# Refining a minibinder against an RES domain-containing protein

The target is an RES domain-containing protein from Betaproteobacteria.

Target sequence: MILKPLQDIIAYRMHQPKWAVAPTSGAGAAKAGGRANRVGTPALYLALEVATAVAEYQQLSPLLPPGTLVSYRVTAAPVVDFTAGFRGDHWSPLWESFFCDWRRDWFNKRIEPPSWVLGDEVIAAGAKGILFSSTQAAGGTNLVLFVDQLDNTDRLEVIDPAGALPRDQASWGESPA

Starting binder sequence: MKVKFIGVDKEMSEEELEKLQELAKELAEKFKNTDKVEVVEAEIGDYYVFFSSRPGVLRVFVKRKK

In silico complex, binder last:
Amino acid sequence: MILKPLQDIIAYRMHQPKWAVAPTSGAGAAKAGGRANRVGTPALYLALEVATAVAEYQQLSPLLPPGTLVSYRVTAAPVVDFTAGFRGDHWSPLWESFFCDWRRDWFNKRIEPPSWVLGDEVIAAGAKGILFSSTQAAGGTNLVLFVDQLDNTDRLEVIDPAGALPRDQASWGESPA
Amino acid sequence: MKVKFIGVDKEMSEEELEKLQELAKELAEKFKNTDKVEVVEAEIGDYYVFFSSRPGVLRVFVKRKK
């Protein structure tokens, strides 16, 4: 397992506009599951590039309304670095299955995908998340954070200097000053 | 503690299945009172085996060696 620190890096997530009120929450992934988190495990899926965040959002459906882009400042250590994929002598054999079709496994077949065991392995090792390549944006990088793993040496902050993000449902339609 | 098998291969031999069940029973007992996520990797015959423990549930996943 390759581990690295993330020190004051910038990451992005595109949210549906009405859900941008809780931008650091991993509750959506906890409810539905994700690539690397089983149901019940809070996880926040971010991208290291704006184009990647847009592409990941668009894969959900072309019918979704335009999203709200949220920028984050992230300090988290250690994080698993899987950006080179299943290469070399660094990975237990199950990591070959990290990019399984987890949506088909879970939503269609009703079986738990093997990538959920990998998420448990990362959590059991005390790591805060996983860096991995995007399948939606060539050359793009995703970061999943297991938000319950974050401790007092880590930081996950929204970058909103203009106060433009909605604070509740009543703030829809407000323009940044 | 509940034991849940995921991805068990029909081609596993009786000997391999017996070893798998014995190890699962041992780990279920070992982890029955833990609050932490635990993962154990093992090899049984032609298979890599992965145990993921959460409170109340031990999940067992198998992957055939090439």

All structures and binding effects described here are computed predictions, not measurements.

## Round 1: I6L/E41M/R54Y

The starting design is the first reference. Binder I6 rests against target E112, and binder E41 grazes target S92 and P93. Binder R54 forms a salt bridge with target D120, hydrogen-bonds to T41 and lies against the like-charged R38.

The variant is predicted to lose affinity. L6 keeps its contact and M41 meets target P93, but Y54 retains only R38. Giving up both polar bonds may be the cost.

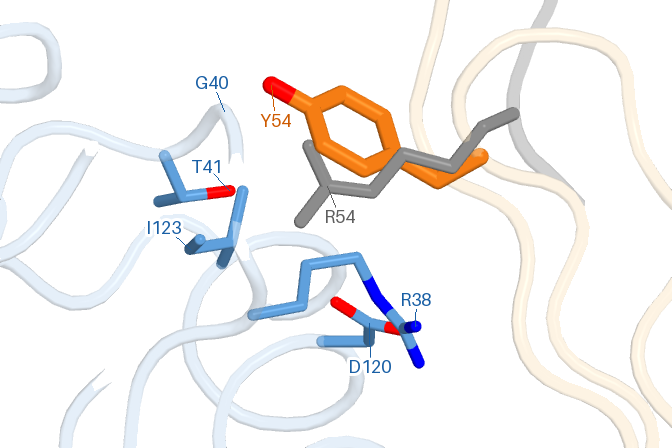
R54Y beside target R38, T41 and D120, with the old side chain gray, the new one orange and target residues blue. Dashes in these pictures mark polar contacts in a single prediction; some don't hold up in repeat predictions, and the text doesn't count them.

## Round 2: F50Y/F61V/K63L

Binder F50 and K63 both cover target P93 and L94, and K63 also pairs with E96. Binder F61 contacts target L94 and P114.

Modelled recognition is far poorer than in the reference. Y50 hydrogen-bonds to the target's L94 backbone, V61 makes only glancing contact, and L63 keeps the packing while binder K66 takes over the salt bridge. These contacts do not readily explain so large a drop.

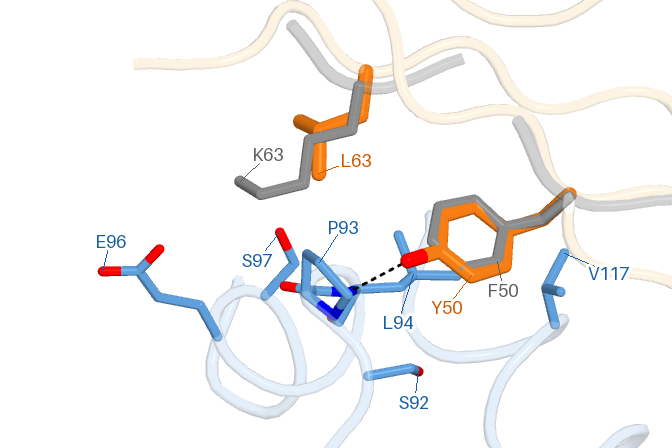
F50Y and K63L near target P93, L94 and E96.

## Round 3: V37L/F61L/K63R

Binder V37 sits against target D120 and I123, F61 against L94 and P114, and K63 against P93, L94 and E96.

The computed verdict is greatly reduced binding. The variant has no reliable placement on the target, so no contacts explain why these conservative replacements fare badly.

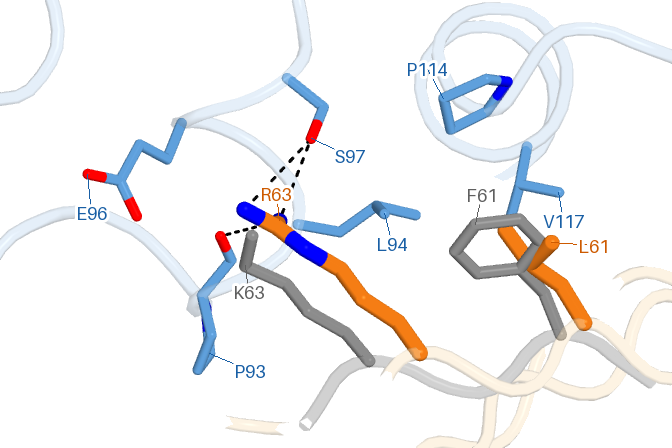
K63R and F61L near target L94, E96 and P114.

## Round 4: I6L/E41Q/K63V

Binder I6 touches target E112, E41 skims S92 and P93, and K63 spans P93, L94 and E96.

This variant is expected to lose affinity. L6 and Q41 behave like their predecessors, while V63 only brushes target L94. Valine may be too short to cover this patch.

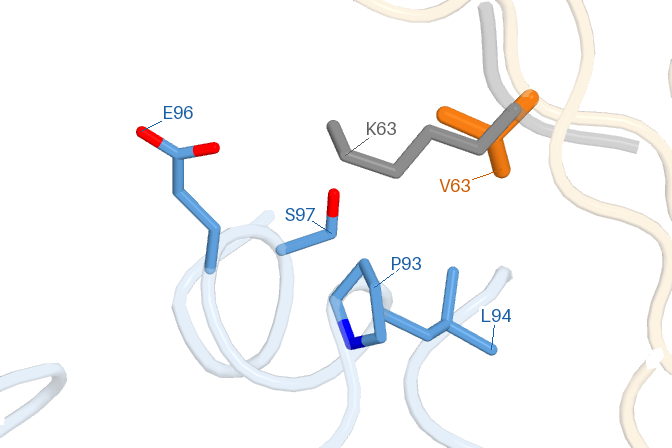
K63V near target P93, L94 and E96.

## Round 5: F50Y/R54N/F61V

Binder F50 and F61 together cover target P93, L94 and P114, while binder R54 reaches target R38, T41 and D120.

Predicted recognition improves, and this variant becomes the reference. Y50 hydrogen-bonds to the target's L94 backbone and contacts S92, L94 and V117. Binder V61 and S52 also meet V117. N54 hydrogen-bonds to target D120, plausibly keeping a polar link without placing a positive charge beside R38. F50Y and F61V also appeared in round 2, so their value seems to depend on the accompanying replacements.

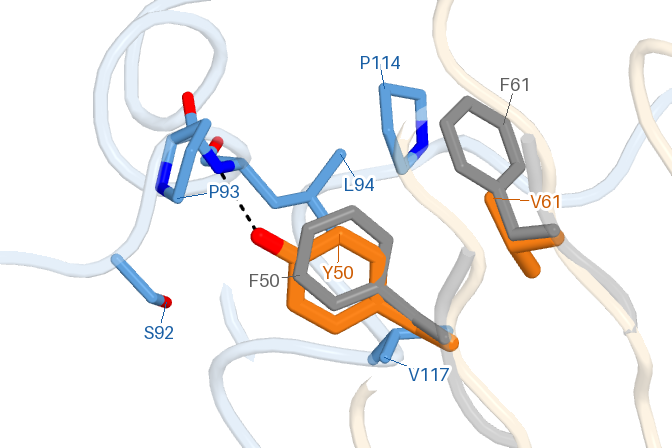
F50Y and F61V near target L94, P114 and V117.

## Round 6: Y48Q/R59Y/K63S

Binder Y48 lies on target P93, and K63 spans P93, L94 and E96. Binder R59 forms a salt bridge with target E112 and sits against R38.

The predicted verdict is reduced binding. Q48 and S63 lose steady contact, and the binder shifts, with Y59 hydrogen-bonding to target R38 and D120. The new bonds apparently cannot offset releasing both P93 and the E112 salt bridge.

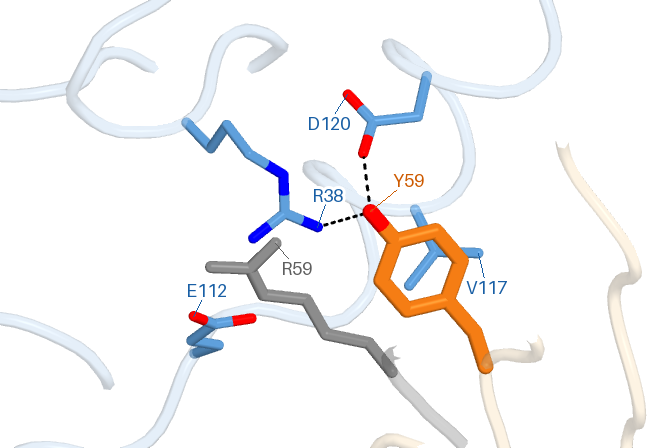
R59Y among target R38, E112, V117 and D120.

## Round 7: I6V/N54H/V62S

Binder I6 contacts target E112, N54 hydrogen-bonds to target D120, and V62 has no lasting target contact.

The variant is predicted to lose much affinity. V6 grazes target I111, and H54 trades D120 for a backbone hydrogen bond with R38. Binder K4 loses its salt bridge to E112. Weaker links to both acidic residues may be responsible, and S62, still out of contact, could disturb the binder's own strand.

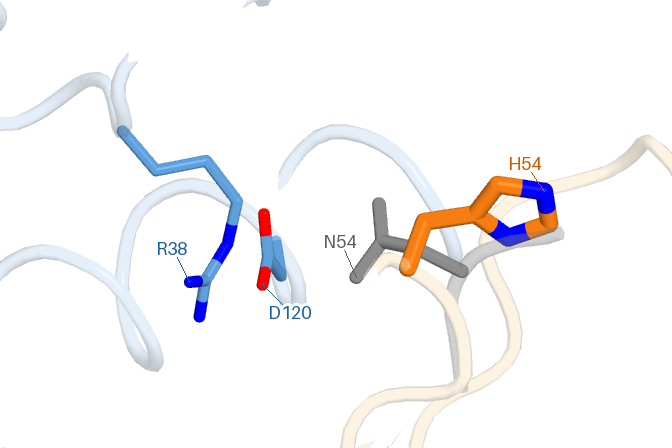
N54H near target R38 and D120.

## Round 8: K4R/I6V/Y48M

Binder K4 pairs with target E112, I6 rests against the same glutamate, and Y48 covers target P93.

Computed recognition is far poorer, with no dependable bound arrangement. Losing an aromatic ring against proline could matter, but no contacts are available to check this.

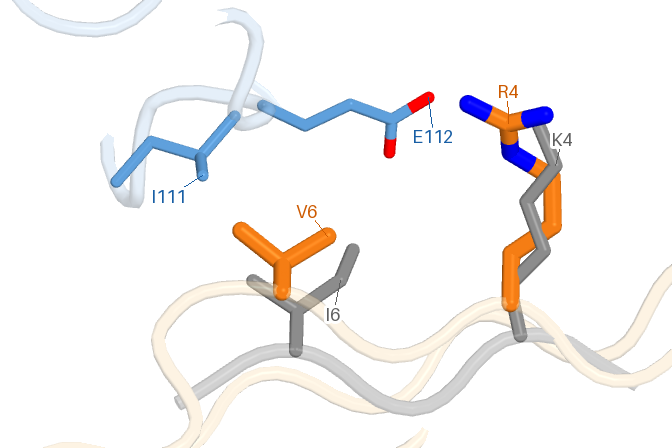
I6V and K4R near target I111 and E112.

## Round 9: E41Q/Y50I/K63A

Binder E41 lies near the like-charged target E121. Binder Y50 contacts target S92, L94 and V117 and bonds to the L94 backbone, while K63 spans P93, L94 and E96.

The modelled verdict is sharply reduced binding. Q41 removes the charge conflict, but I50 keeps only its packing against target L94, and A63 scarcely reaches P93. The lost hydrogen bond and thinner nonpolar cover probably outweigh that relief.

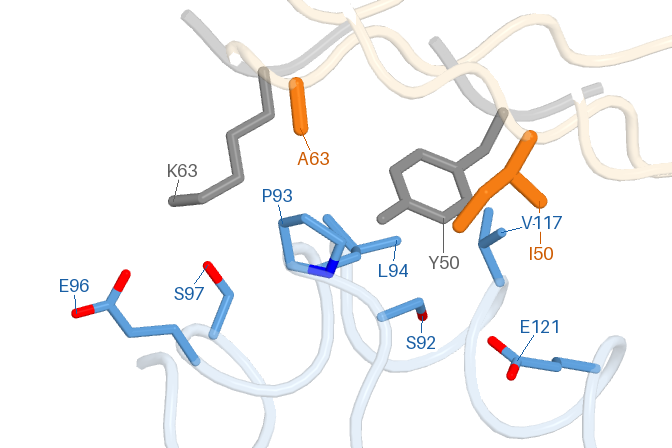
Y50I and K63A near target P93, L94 and V117.

## Round 10: V37A/Y48M/V61I

Binder V37 contacts target D120 and I123, Y48 contacts P93, and V61 contacts V117.

The variant is expected to lose considerable affinity. Its position on the target is uncertain, leaving the cause open. Y48M is shared with round 8, which makes it a suspect without isolating it.

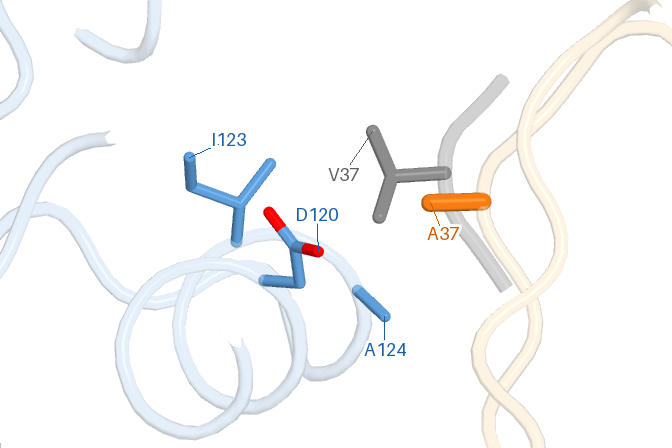
V37A near target D120, I123 and A124.

## Round 11: I6K/V37E/V61F

Binder I6 leans on target E112, V37 on D120 and I123, and V61 on V117.

Predicted recognition is much poorer, and no trustworthy complex emerges. A glutamate facing target D120 could be repelled, though this is an inference from chemistry alone.

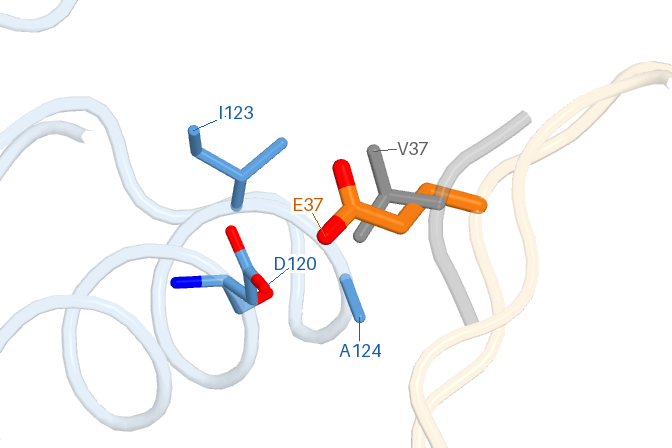
V37E near target D120, I123 and A124.

## Round 12: V39A/E41L/K63P

Binder V39 lies against target D120 and E121, with binder E41 also near E121. Binder K63 spans target P93, L94 and E96.

The computed verdict is greatly reduced binding, with no well-defined placement. Proline lacks the backbone NH used in strand pairing, so P63 may disrupt the binder's sheet, while alanine offers less packing surface than valine.

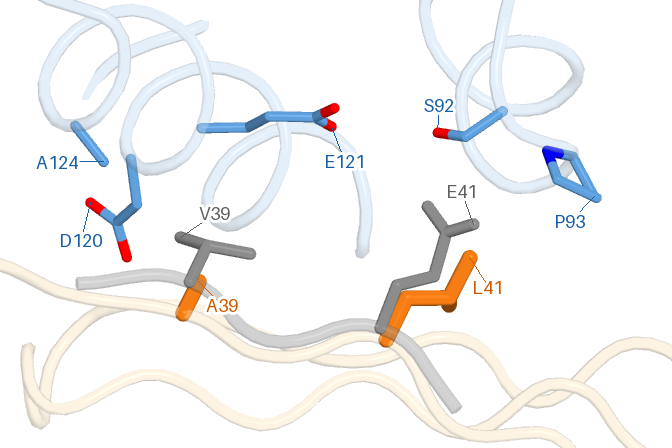
V39A and E41L, overlaid on the reference pose, near target P93, D120 and E121.

## Round 13: E38N/R59L/K63R

Binder E38 grazes target A124. Binder R59 pairs with target E112 beside R38, and K63 pairs with E96 beside P93 and L94.

The variant is predicted to lose much affinity, and its binding mode is unresolved. Leucine cannot form the E112 salt bridge, but K63R, shared with round 3, could also contribute.

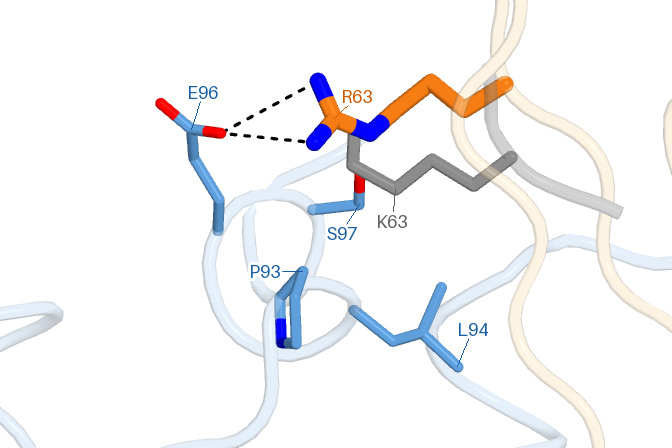
K63R near target P93, L94 and E96.

## Round 14: G7Q/V49A/K63L

Binder G7 and V49 make no persistent target contact, while K63 spans target P93, L94 and E96.

Modelled recognition improves, and this variant becomes the reference. Q7 brushes target P114, A49 stays out of contact, and L63 rests on target P93 without the salt bridge. Leucine suits proline's nonpolar ring, but the contacts do not explain the gain, and K63L was also part of the setback in round 2.

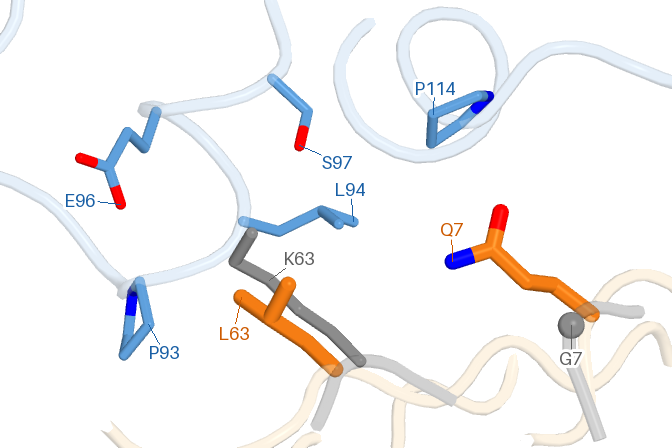
K63L and G7Q near target P93, E96 and P114.

## Round 15: I6V/E41Q/P55G

Binder I6 touches target E112, E41 now skims S92 and P93, and P55 sits in a loop without steady target contact.

The predicted verdict is improved binding, so all three replacements carry forward. V6 and Q41 keep the earlier contacts, and G55 gains none. Binder N54 now also nestles against target D120, although S52 leaves V117. Glycine may let the loop settle, and glutamine removes a charge near an acidic surface, but neither effect is isolated.

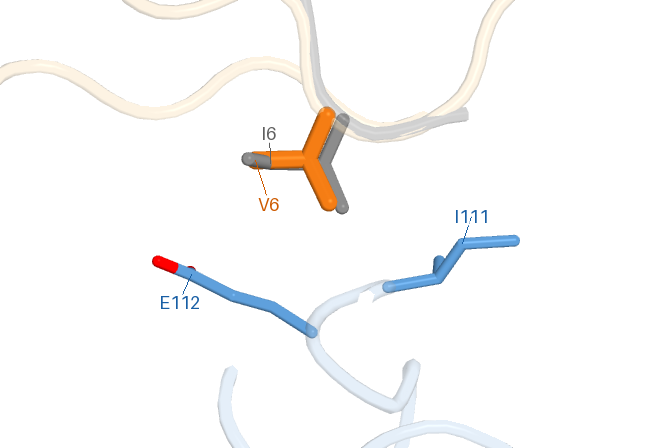
I6V near target I111 and E112.

## Round 16: Y50F/R59Y/K66R

Binder Y50 contacts target L94 and hydrogen-bonds to its backbone. Binder R59 pairs with target E112 beside R38, and K66 pairs with E96.

The variant is expected to lose affinity. F50 covers target P93 and L94 but lacks the bonding hydroxyl. Y59 touches target R38 and E112 without a salt bridge, while R66 preserves the E96 pairing. The two lost polar links are the likely cost.

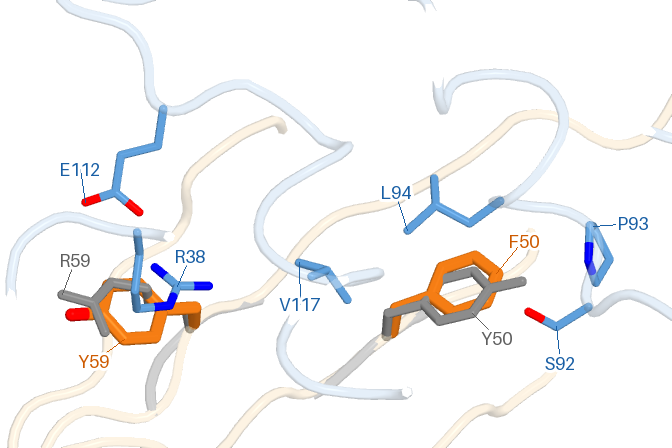
Y50F and R59Y near target R38, L94 and E112.

## What the predictions favor

The round 15 design is best overall, with a confidently modelled interface and far better predicted binding than the start. It carries I6V/G7Q/E41Q/V49A/F50Y/R54N/P55G/F61V/K63L.

Final binder sequence: MKVKFVQVDKEMSEEELEKLQELAKELAEKFKNTDKVEVVQAEIGDYYAYFSSNGGVLRVVVLRKK

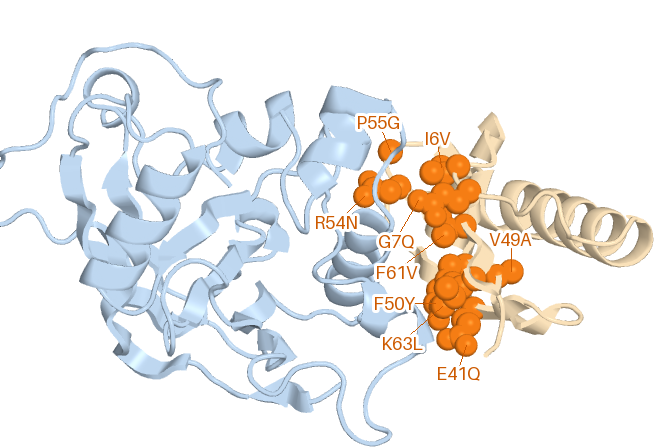
The final complex, with the target pale blue, the binder pale orange and side chains that differ from the start as orange spheres.

Because replacements always came in groups, these preferences are inferences. Over target P93 and L94, the predictions favor substantial nonpolar cover from binder Y48, Y50 and L63, with the Y50 hydroxyl bonding to the L94 backbone. Compact valines at binder positions 6, 37, 39 and 61 suit the surface from target E112 to I123.

The target's acidic residues favor complementary partners: positive binder K4 and R59 for E112, positive K66 for E96, and the small hydrogen-bonding S52 and N54 for D120.

The predictions argue against removing the tyrosines at binder positions 48 and 50 or the charge at 59, resizing or charging V37, putting larger rings at 54, and placing very short side chains, proline or arginine at 63.